The target is thioredoxin from a Candidatus Fermentithermobacillaceae bacterium. The site spans its C-terminal helix and the neighbouring strands and loops, and the binder is a 118-residue nanobody.

Target sequence: MEQLTGATLAIVDFWAPWCGPCKRLAPVFEEVAREATEKYGDRVKFFKVNVDNEGAFAQRHGIMSIPTLIAFAAGKPVDKRPGGTKADLMRWIDKIALDLGLA

Starting nanobody: QVQLVESGGGLVQPGGSLRLSCAASGFTLSIYKVNWYRQVPGQGLEWVTSISTGGSTRYADSVKGRFTVSRDNPKSTVSLQMNSLKPEDTGVYYCMAVLRGPRDSFHWGQGTQVTVSS

Modelled complex:
């Protein structure tokens, strides 16, 4: 949680071990993390939150279903989505970065 | 000591206009890109517009042609002129300043309420 305030753009994957769709998203999220980090450097950071371990944090952000991805800009949530393909997630991150001026 | 403060919000009828201001104190706004976001209660933030340090602008499709962002660097202010306002423009408007460097610097404002209603 404290790490989110230090990042320019933080992408957080809310997941759980019992969630089949979360497990299918995990390799996509990892690949997106690698490509986005190559493109944006340390201006974008990637985190995973296990909702079984971090229930209060998930509740604070209104997580009603998983997987859910939330983008934080300097600690403030600026967008969320339920997941997607690698291409969907890269377009999503690129749009947020463009809007913020991180390019 | 460092503050970014929005002002100029209020209640206006559909079709009306408002001019929001975003003023910096304790830092030099002229070297920052400035973004405007808005939030309907109970929902996430929506990007509205950006203005670069050099004055280049981008707009969300929903406000293009109706909103104009500008900056007055000597006064350390950014303004958002909002024309032809619609009920769906209602929300809390935040400005956010971004400086890219060896360490990025960000400042969020506290927000100003805009209500478009008959």

Every structure and effect on binding here is a computed prediction, and nothing has been measured. Numbering is sequential along each chain rather than by an antibody scheme. Each mutant is made from, and compared with, the best design so far, called the working design.

Problem: If we introduce K33H, T53D and D104G together, should we expect the binder to improve?

Solution: Yes, improvement is expected, and this mutant becomes the working design. In CDR1, Lys33 hydrogen-bonds to the backbone of target Leu98 and rests against Gly101. His33 instead bonds to the backbones of target Asp99 and Gly101 and lies against Leu100 and Gly101. Position 53 in CDR2 makes no lasting contact either way. In CDR3, Gly104 gives up a salt bridge to target Arg43 and a hydrogen bond to Thr8.

Elsewhere, binder Asn35 and Ser50 lose hydrogen bonds, while binder Arg100 no longer has the like charge of target Arg43 close by. No single replacement can be given the credit.

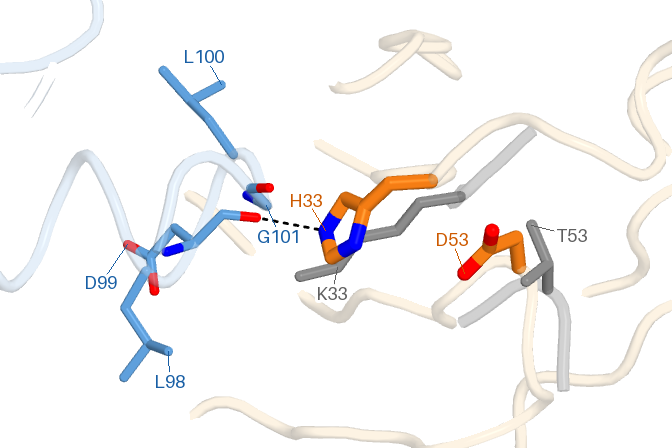
K33H and T53D are shown with target Leu98 to Gly101, with old side chains gray, new ones orange and target residues blue. Throughout, dashed lines are the polar contacts of just the one model drawn; a bond that most other predictions lack is treated as absent in the text.

Problem: Is the R58L mutant a better binder than the working design?

Solution: No, it is predicted to be far poorer. Arg58 in CDR2 forms a salt bridge with target Asp99 and leans on Leu98, despite the nearby positive charge of Lys95. The mutant cannot be placed reliably on the target, plausibly because leucine offers nonpolar surface but nothing to pair with a carboxylate.

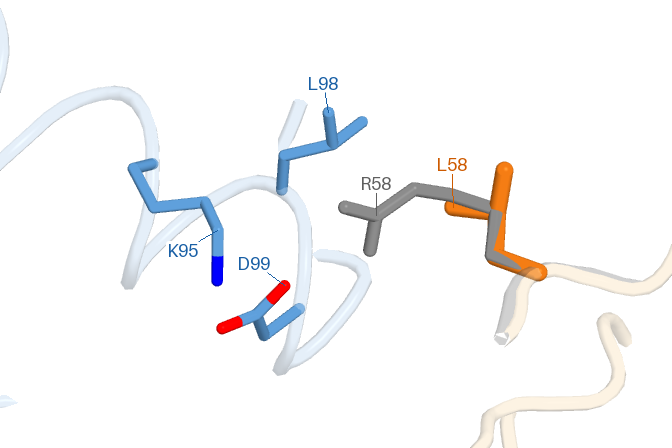
R58L is overlaid on the earlier pose beside target Lys95, Leu98 and Asp99.

Problem: Can we order H33I without worrying about losing binding?

Solution: No, predicted binding drops sharply, and no dependable complex emerges. Isoleucine's side chain cannot reproduce histidine's hydrogen bonds to the backbones of target Asp99 and Gly101. This suggests that hydrophobic contact alone is insufficient at the end of the helix, where backbone groups need partners.

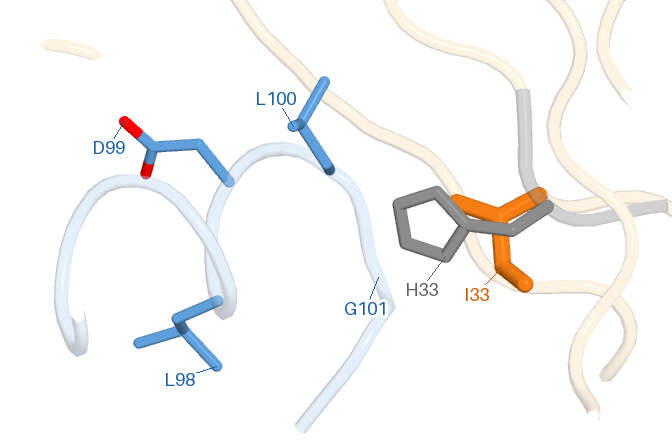
H33I is shown with target Leu98 to Gly101.

Problem: If F106N were adopted, would it be worth keeping?

Solution: No, modelled binding declines steeply, leaving the binder's placement uncertain. Phe106 in CDR3 lies against target Ala7, Thr8 and Ala74. Asparagine is smaller and polar, so it probably covers these methyl-bearing residues poorly.

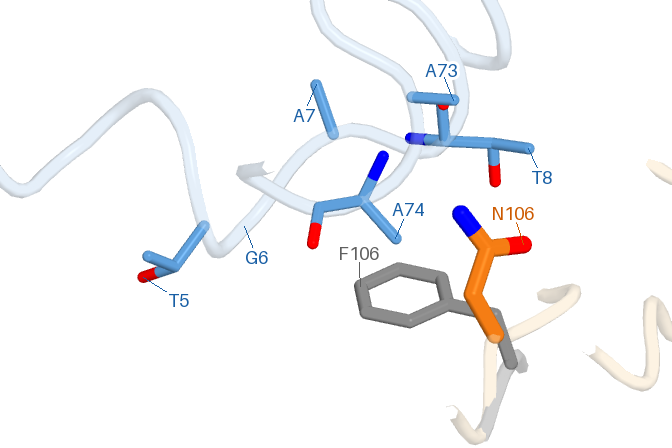
F106N is overlaid on the earlier pose near target Thr5 to Thr8, Ala73 and Ala74.

Problem: Should we expect R58N to improve the binder?

Solution: No, expect a large decline. No convincing bound arrangement is found. Neutral asparagine can form hydrogen bonds, but it lacks arginine's charge for target Asp99 and probably its reach toward Leu98. Polarity alone appears insufficient.

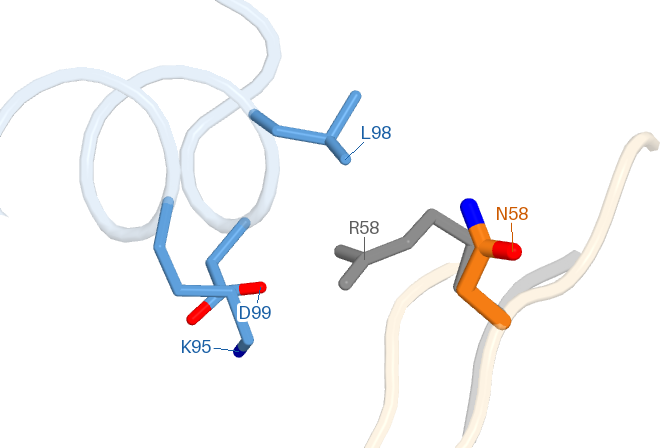
R58N is shown with target Lys95, Leu98 and Asp99.

Problem: Does the H33D mutant bind better than the working design?

Solution: No, it is computed to be much poorer, with no settled position on the target. Aspartate lacks the ring that lies against target Leu100 and Gly101. It would also bring a negative charge near Asp99 and the helix's final carbonyls, a likely mismatch.

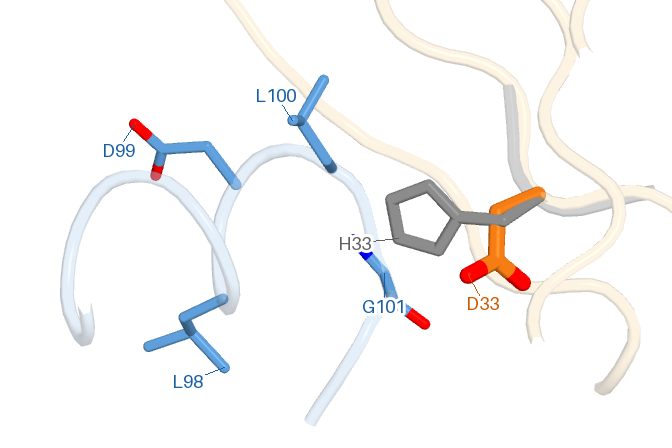
H33D is overlaid on the earlier pose beside target Leu98 to Gly101.

Problem: Can we order H33K, L99R and F106Y together without risking binding?

Solution: No, binding is expected to fall greatly, and the complex becomes uncertain. Restoring Lys33 removes histidine's ring from the helix end. In CDR3, Leu99 bonds through its backbone to target Arg43, which an arginine might repel. Tyr106 adds a hydroxyl by a largely nonpolar patch. Any of these replacements could contribute.

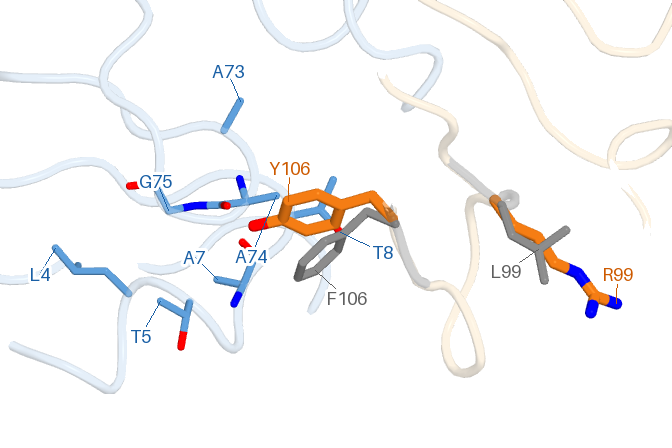
F106Y and L99R are overlaid on the earlier pose near target residues including Ala7, Thr8, Ala73 and Ala74.

Problem: Would N35E be worth keeping for binding purposes?

Solution: No, predicted binding declines heavily. Asn35 in CDR1 only grazes target Asp99 and Leu100, yet the mutant has no trustworthy placement. A longer, negatively charged side chain may crowd the interface or repel Asp99.

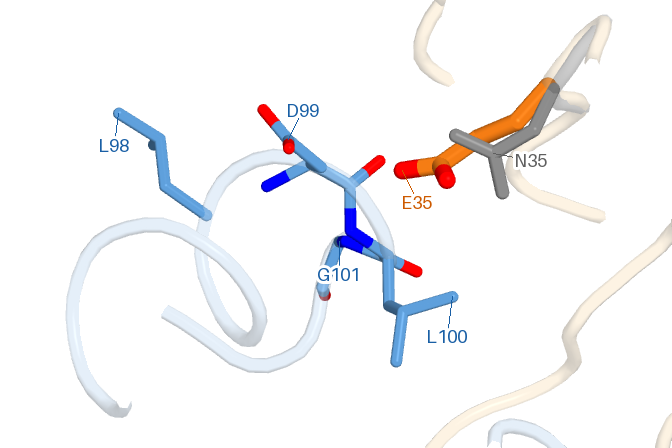
N35E is overlaid on the earlier pose beside target Leu98 to Gly101.

Problem: If we introduce R58K, should we expect an improvement?

Solution: No, expect a steep decline, without a well-defined complex. Lysine keeps the positive charge, so charge alone cannot explain this position. Together with the leucine and asparagine mutants, this suggests that target Asp99 and Leu98 favor arginine's length and its flat guanidinium group, which can donate several hydrogen bonds.

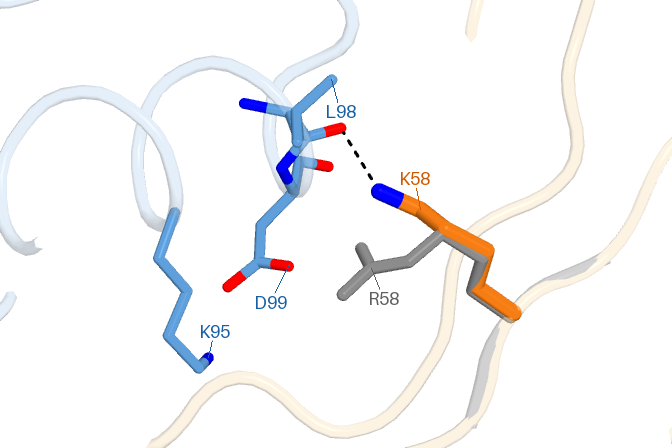
R58K is shown with target Lys95, Leu98 and Asp99.

Problem: Is the N35D mutant a better binder than the working design?

Solution: No, it is modelled as far poorer, and its orientation is unresolved. Aspartate is nearly the same size as asparagine, so crowding is an unlikely cause. Both acidic replacements fit the idea that negative charge is unwelcome beside target Asp99.

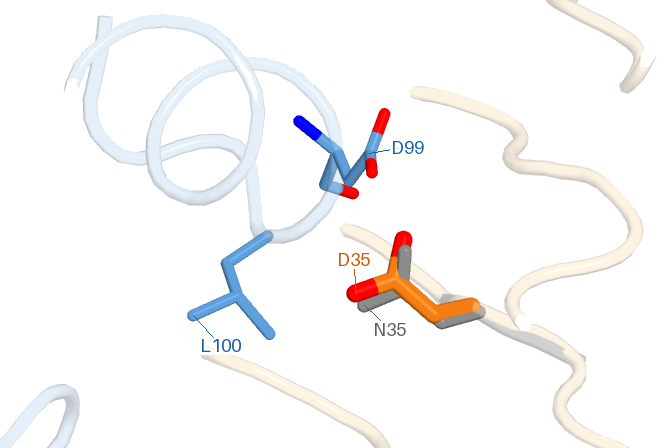
N35D is overlaid on the earlier pose beside target Asp99 and Leu100.

Problem: Can we order R100Y without fear of losing binding?

Solution: No, a large drop is predicted, with no reliable docked structure. Binder Arg100 in CDR3 hydrogen-bonds to the backbone of target Gly101. A rigid tyrosine ring may be unable to deliver a donor to the same spot.

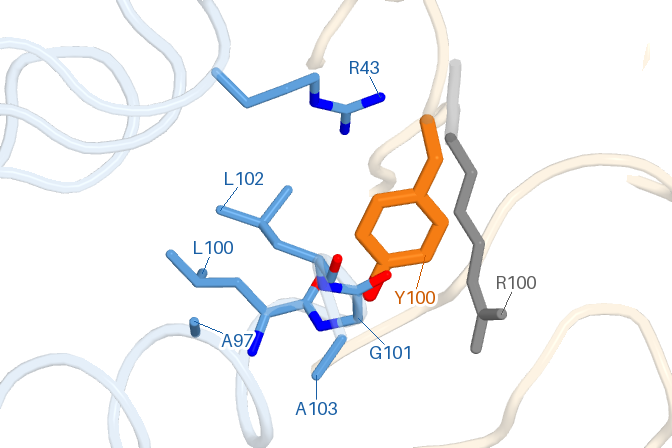
R100Y is overlaid on the earlier pose near target Arg43, Ala97 and Leu100 to Ala103.

Problem: If L99P were adopted, would it be worth keeping?

Solution: Yes, predicted binding improves greatly, and this mutant becomes the working design. Binder Pro99 retains leucine's backbone hydrogen bond to target Arg43. Binder Phe106 gains contact with target Ala73 and Leu102, while binder Trp108 stops resting on Ala73. Proline restricts the backbone and may hold CDR3 in a shape that seats Phe106 better.

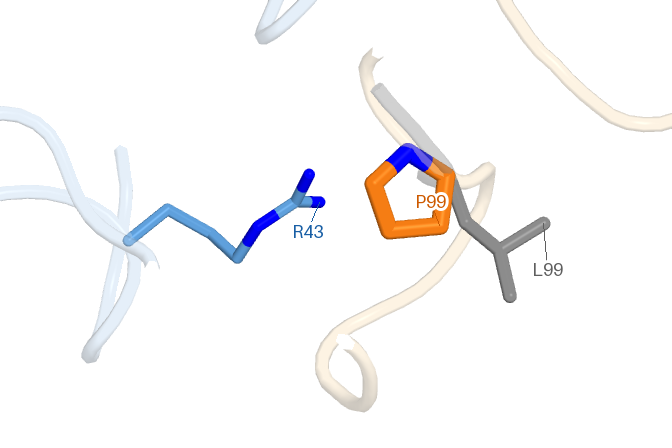
L99P is shown with target Arg43.

Problem: Should we expect V98I, P99Y and F106S together to improve the binder?

Solution: No, expect a major decline, with no credible binding arrangement. Binder Val98 only brushes target Arg43, Leu100 and Leu102, and isoleucine adds bulk there. Tyr99 removes proline's constraint, and Ser106 removes the ring that covers target Ala7, Thr8, Ala73, Ala74 and Leu102. The effects of these CDR3 replacements cannot be separated.

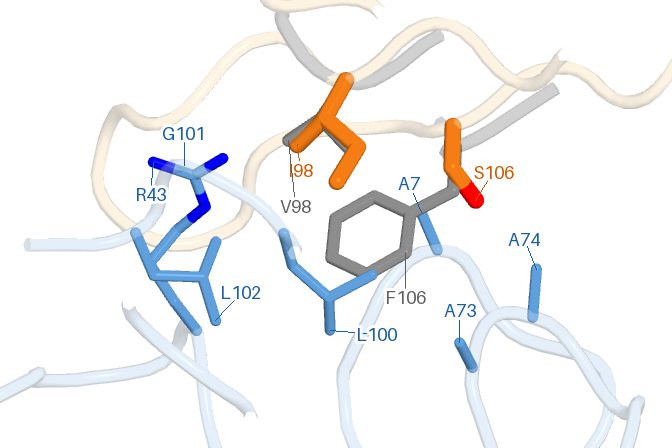
F106S and V98I are overlaid on the earlier pose near target Ala7, Arg43, Ala73, Ala74 and Leu100 to Leu102.

Problem: Is the F106I mutant better than the working design?

Solution: No, they are predicted to be on par, so Phe106 stays. Isoleucine keeps contact with target Thr8 and Ala74 but loses Ala7, Ala73 and Leu102. New hydrogen bonds may compensate, joining binder Asn35 to the backbone of target Asp99, and the backbone of binder Arg100 to target Arg43. Compared with asparagine, tried before Pro99 was present, isoleucine suggests that hydrophobic bulk matters more than aromaticity.

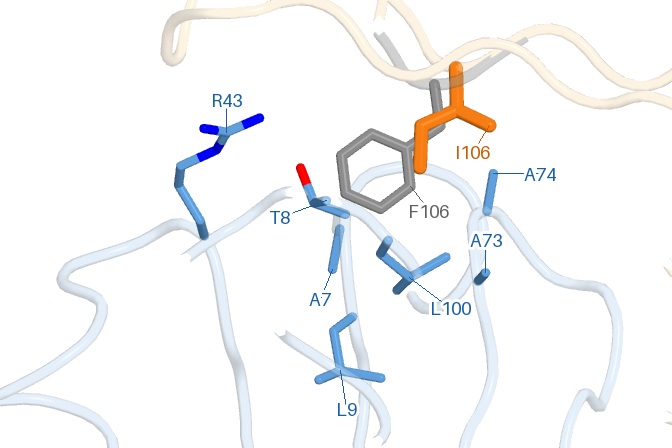
F106I is shown with target Ala7 to Leu9, Arg43, Ala73, Ala74 and Leu100.

Problem: Can we order V34M without worrying about binding?

Solution: Yes, binding is expected to improve, and this mutant becomes the working design. Neither valine nor methionine at this CDR1 position makes sustained contact with the target. However, binder Phe106 trades its packing against target Ala7 and Ala74 for contact with Leu9 and a backbone-to-backbone hydrogen bond with Ala7. Position 34 usually faces a nanobody's core, so the effect may be indirect, though the contacts do not show how.

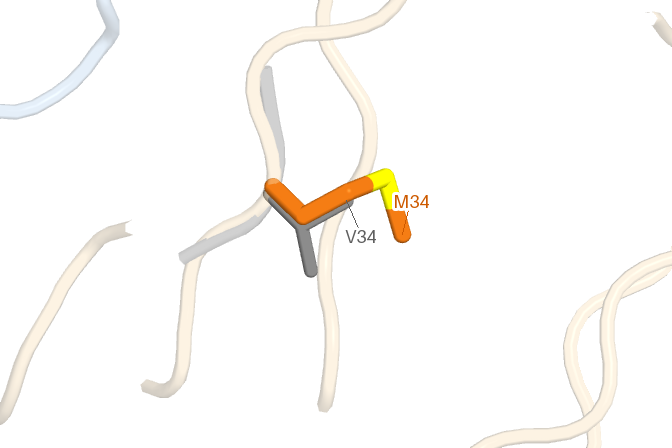
V34M is shown, with no target residue near enough to draw.

Problem: Would G104Y be worth adopting for binding purposes?

Solution: No, computed binding declines sharply. Gly104 lightly touches target Thr8 and Arg43, whereas tyrosine finds no stable partner. Binder Gly101 loses its backbone hydrogen bond to target Arg43, and binder Phe106 loses contact with target Ala73. The bulky ring probably reshapes CDR3.

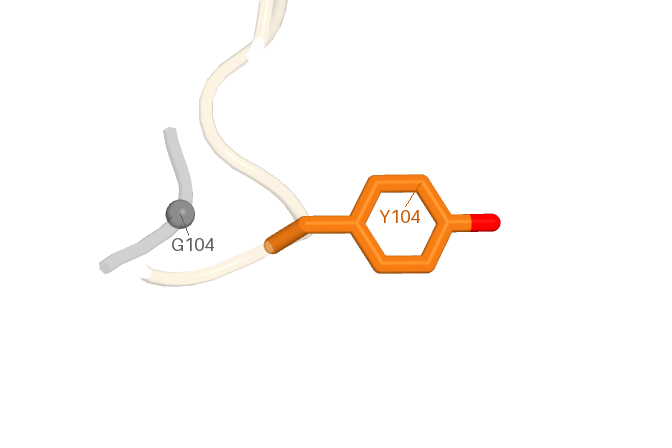
G104Y is shown with the old binder overlaid on the new pose and no target residue near enough to draw.

The best design overall carries K33H, V34M, T53D, L99P and D104G. It is predicted to bind far better than the starting nanobody, and its interface is modelled with confidence.

Final nanobody: QVQLVESGGGLVQPGGSLRLSCAASGFTLSIYHMNWYRQVPGQGLEWVTSISDGGSTRYADSVKGRFTVSRDNPKSTVSLQMNSLKPEDTGVYYCMAVPRGPRGSFHWGQGTQVTVSS

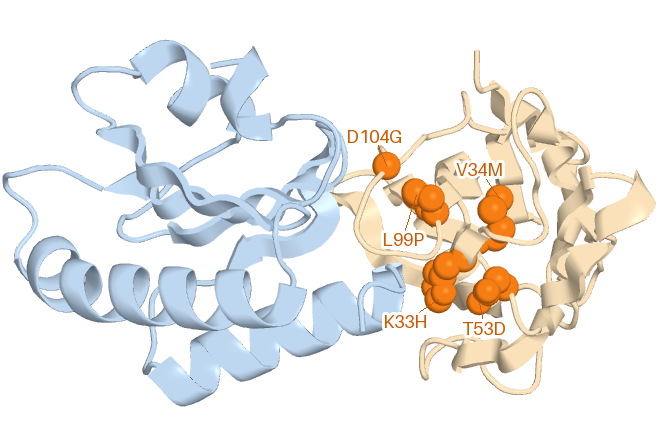
The whole final complex shows the target in pale blue, the binder in pale orange and side chains that differ from the start as orange spheres.

At the target's helix, the predictions favor arginine at binder position 58 to pair with target Asp99, and histidine at 33 to combine a hydrogen bond to the target's backbone with ring packing. Across the neighbouring strands and loops, they favor a sizeable hydrophobic residue at 106, either phenylalanine or isoleucine. Binder Tyr37, Leu45, Trp47, Tyr94, Met96 and Trp108 cover target Lys76, Val78, Asp99 and Leu100, although no mutant tests them.

The predictions also favor residues that seem to shape the binder: methionine at 34, proline at 99 and glycine at 104, with the CDR3 backbone meeting target Arg43. They argue against acids at 33 or 35, isoleucine at 33, asparagine at 106, tyrosine at 100 or 104, and exchanging Arg58 even for lysine.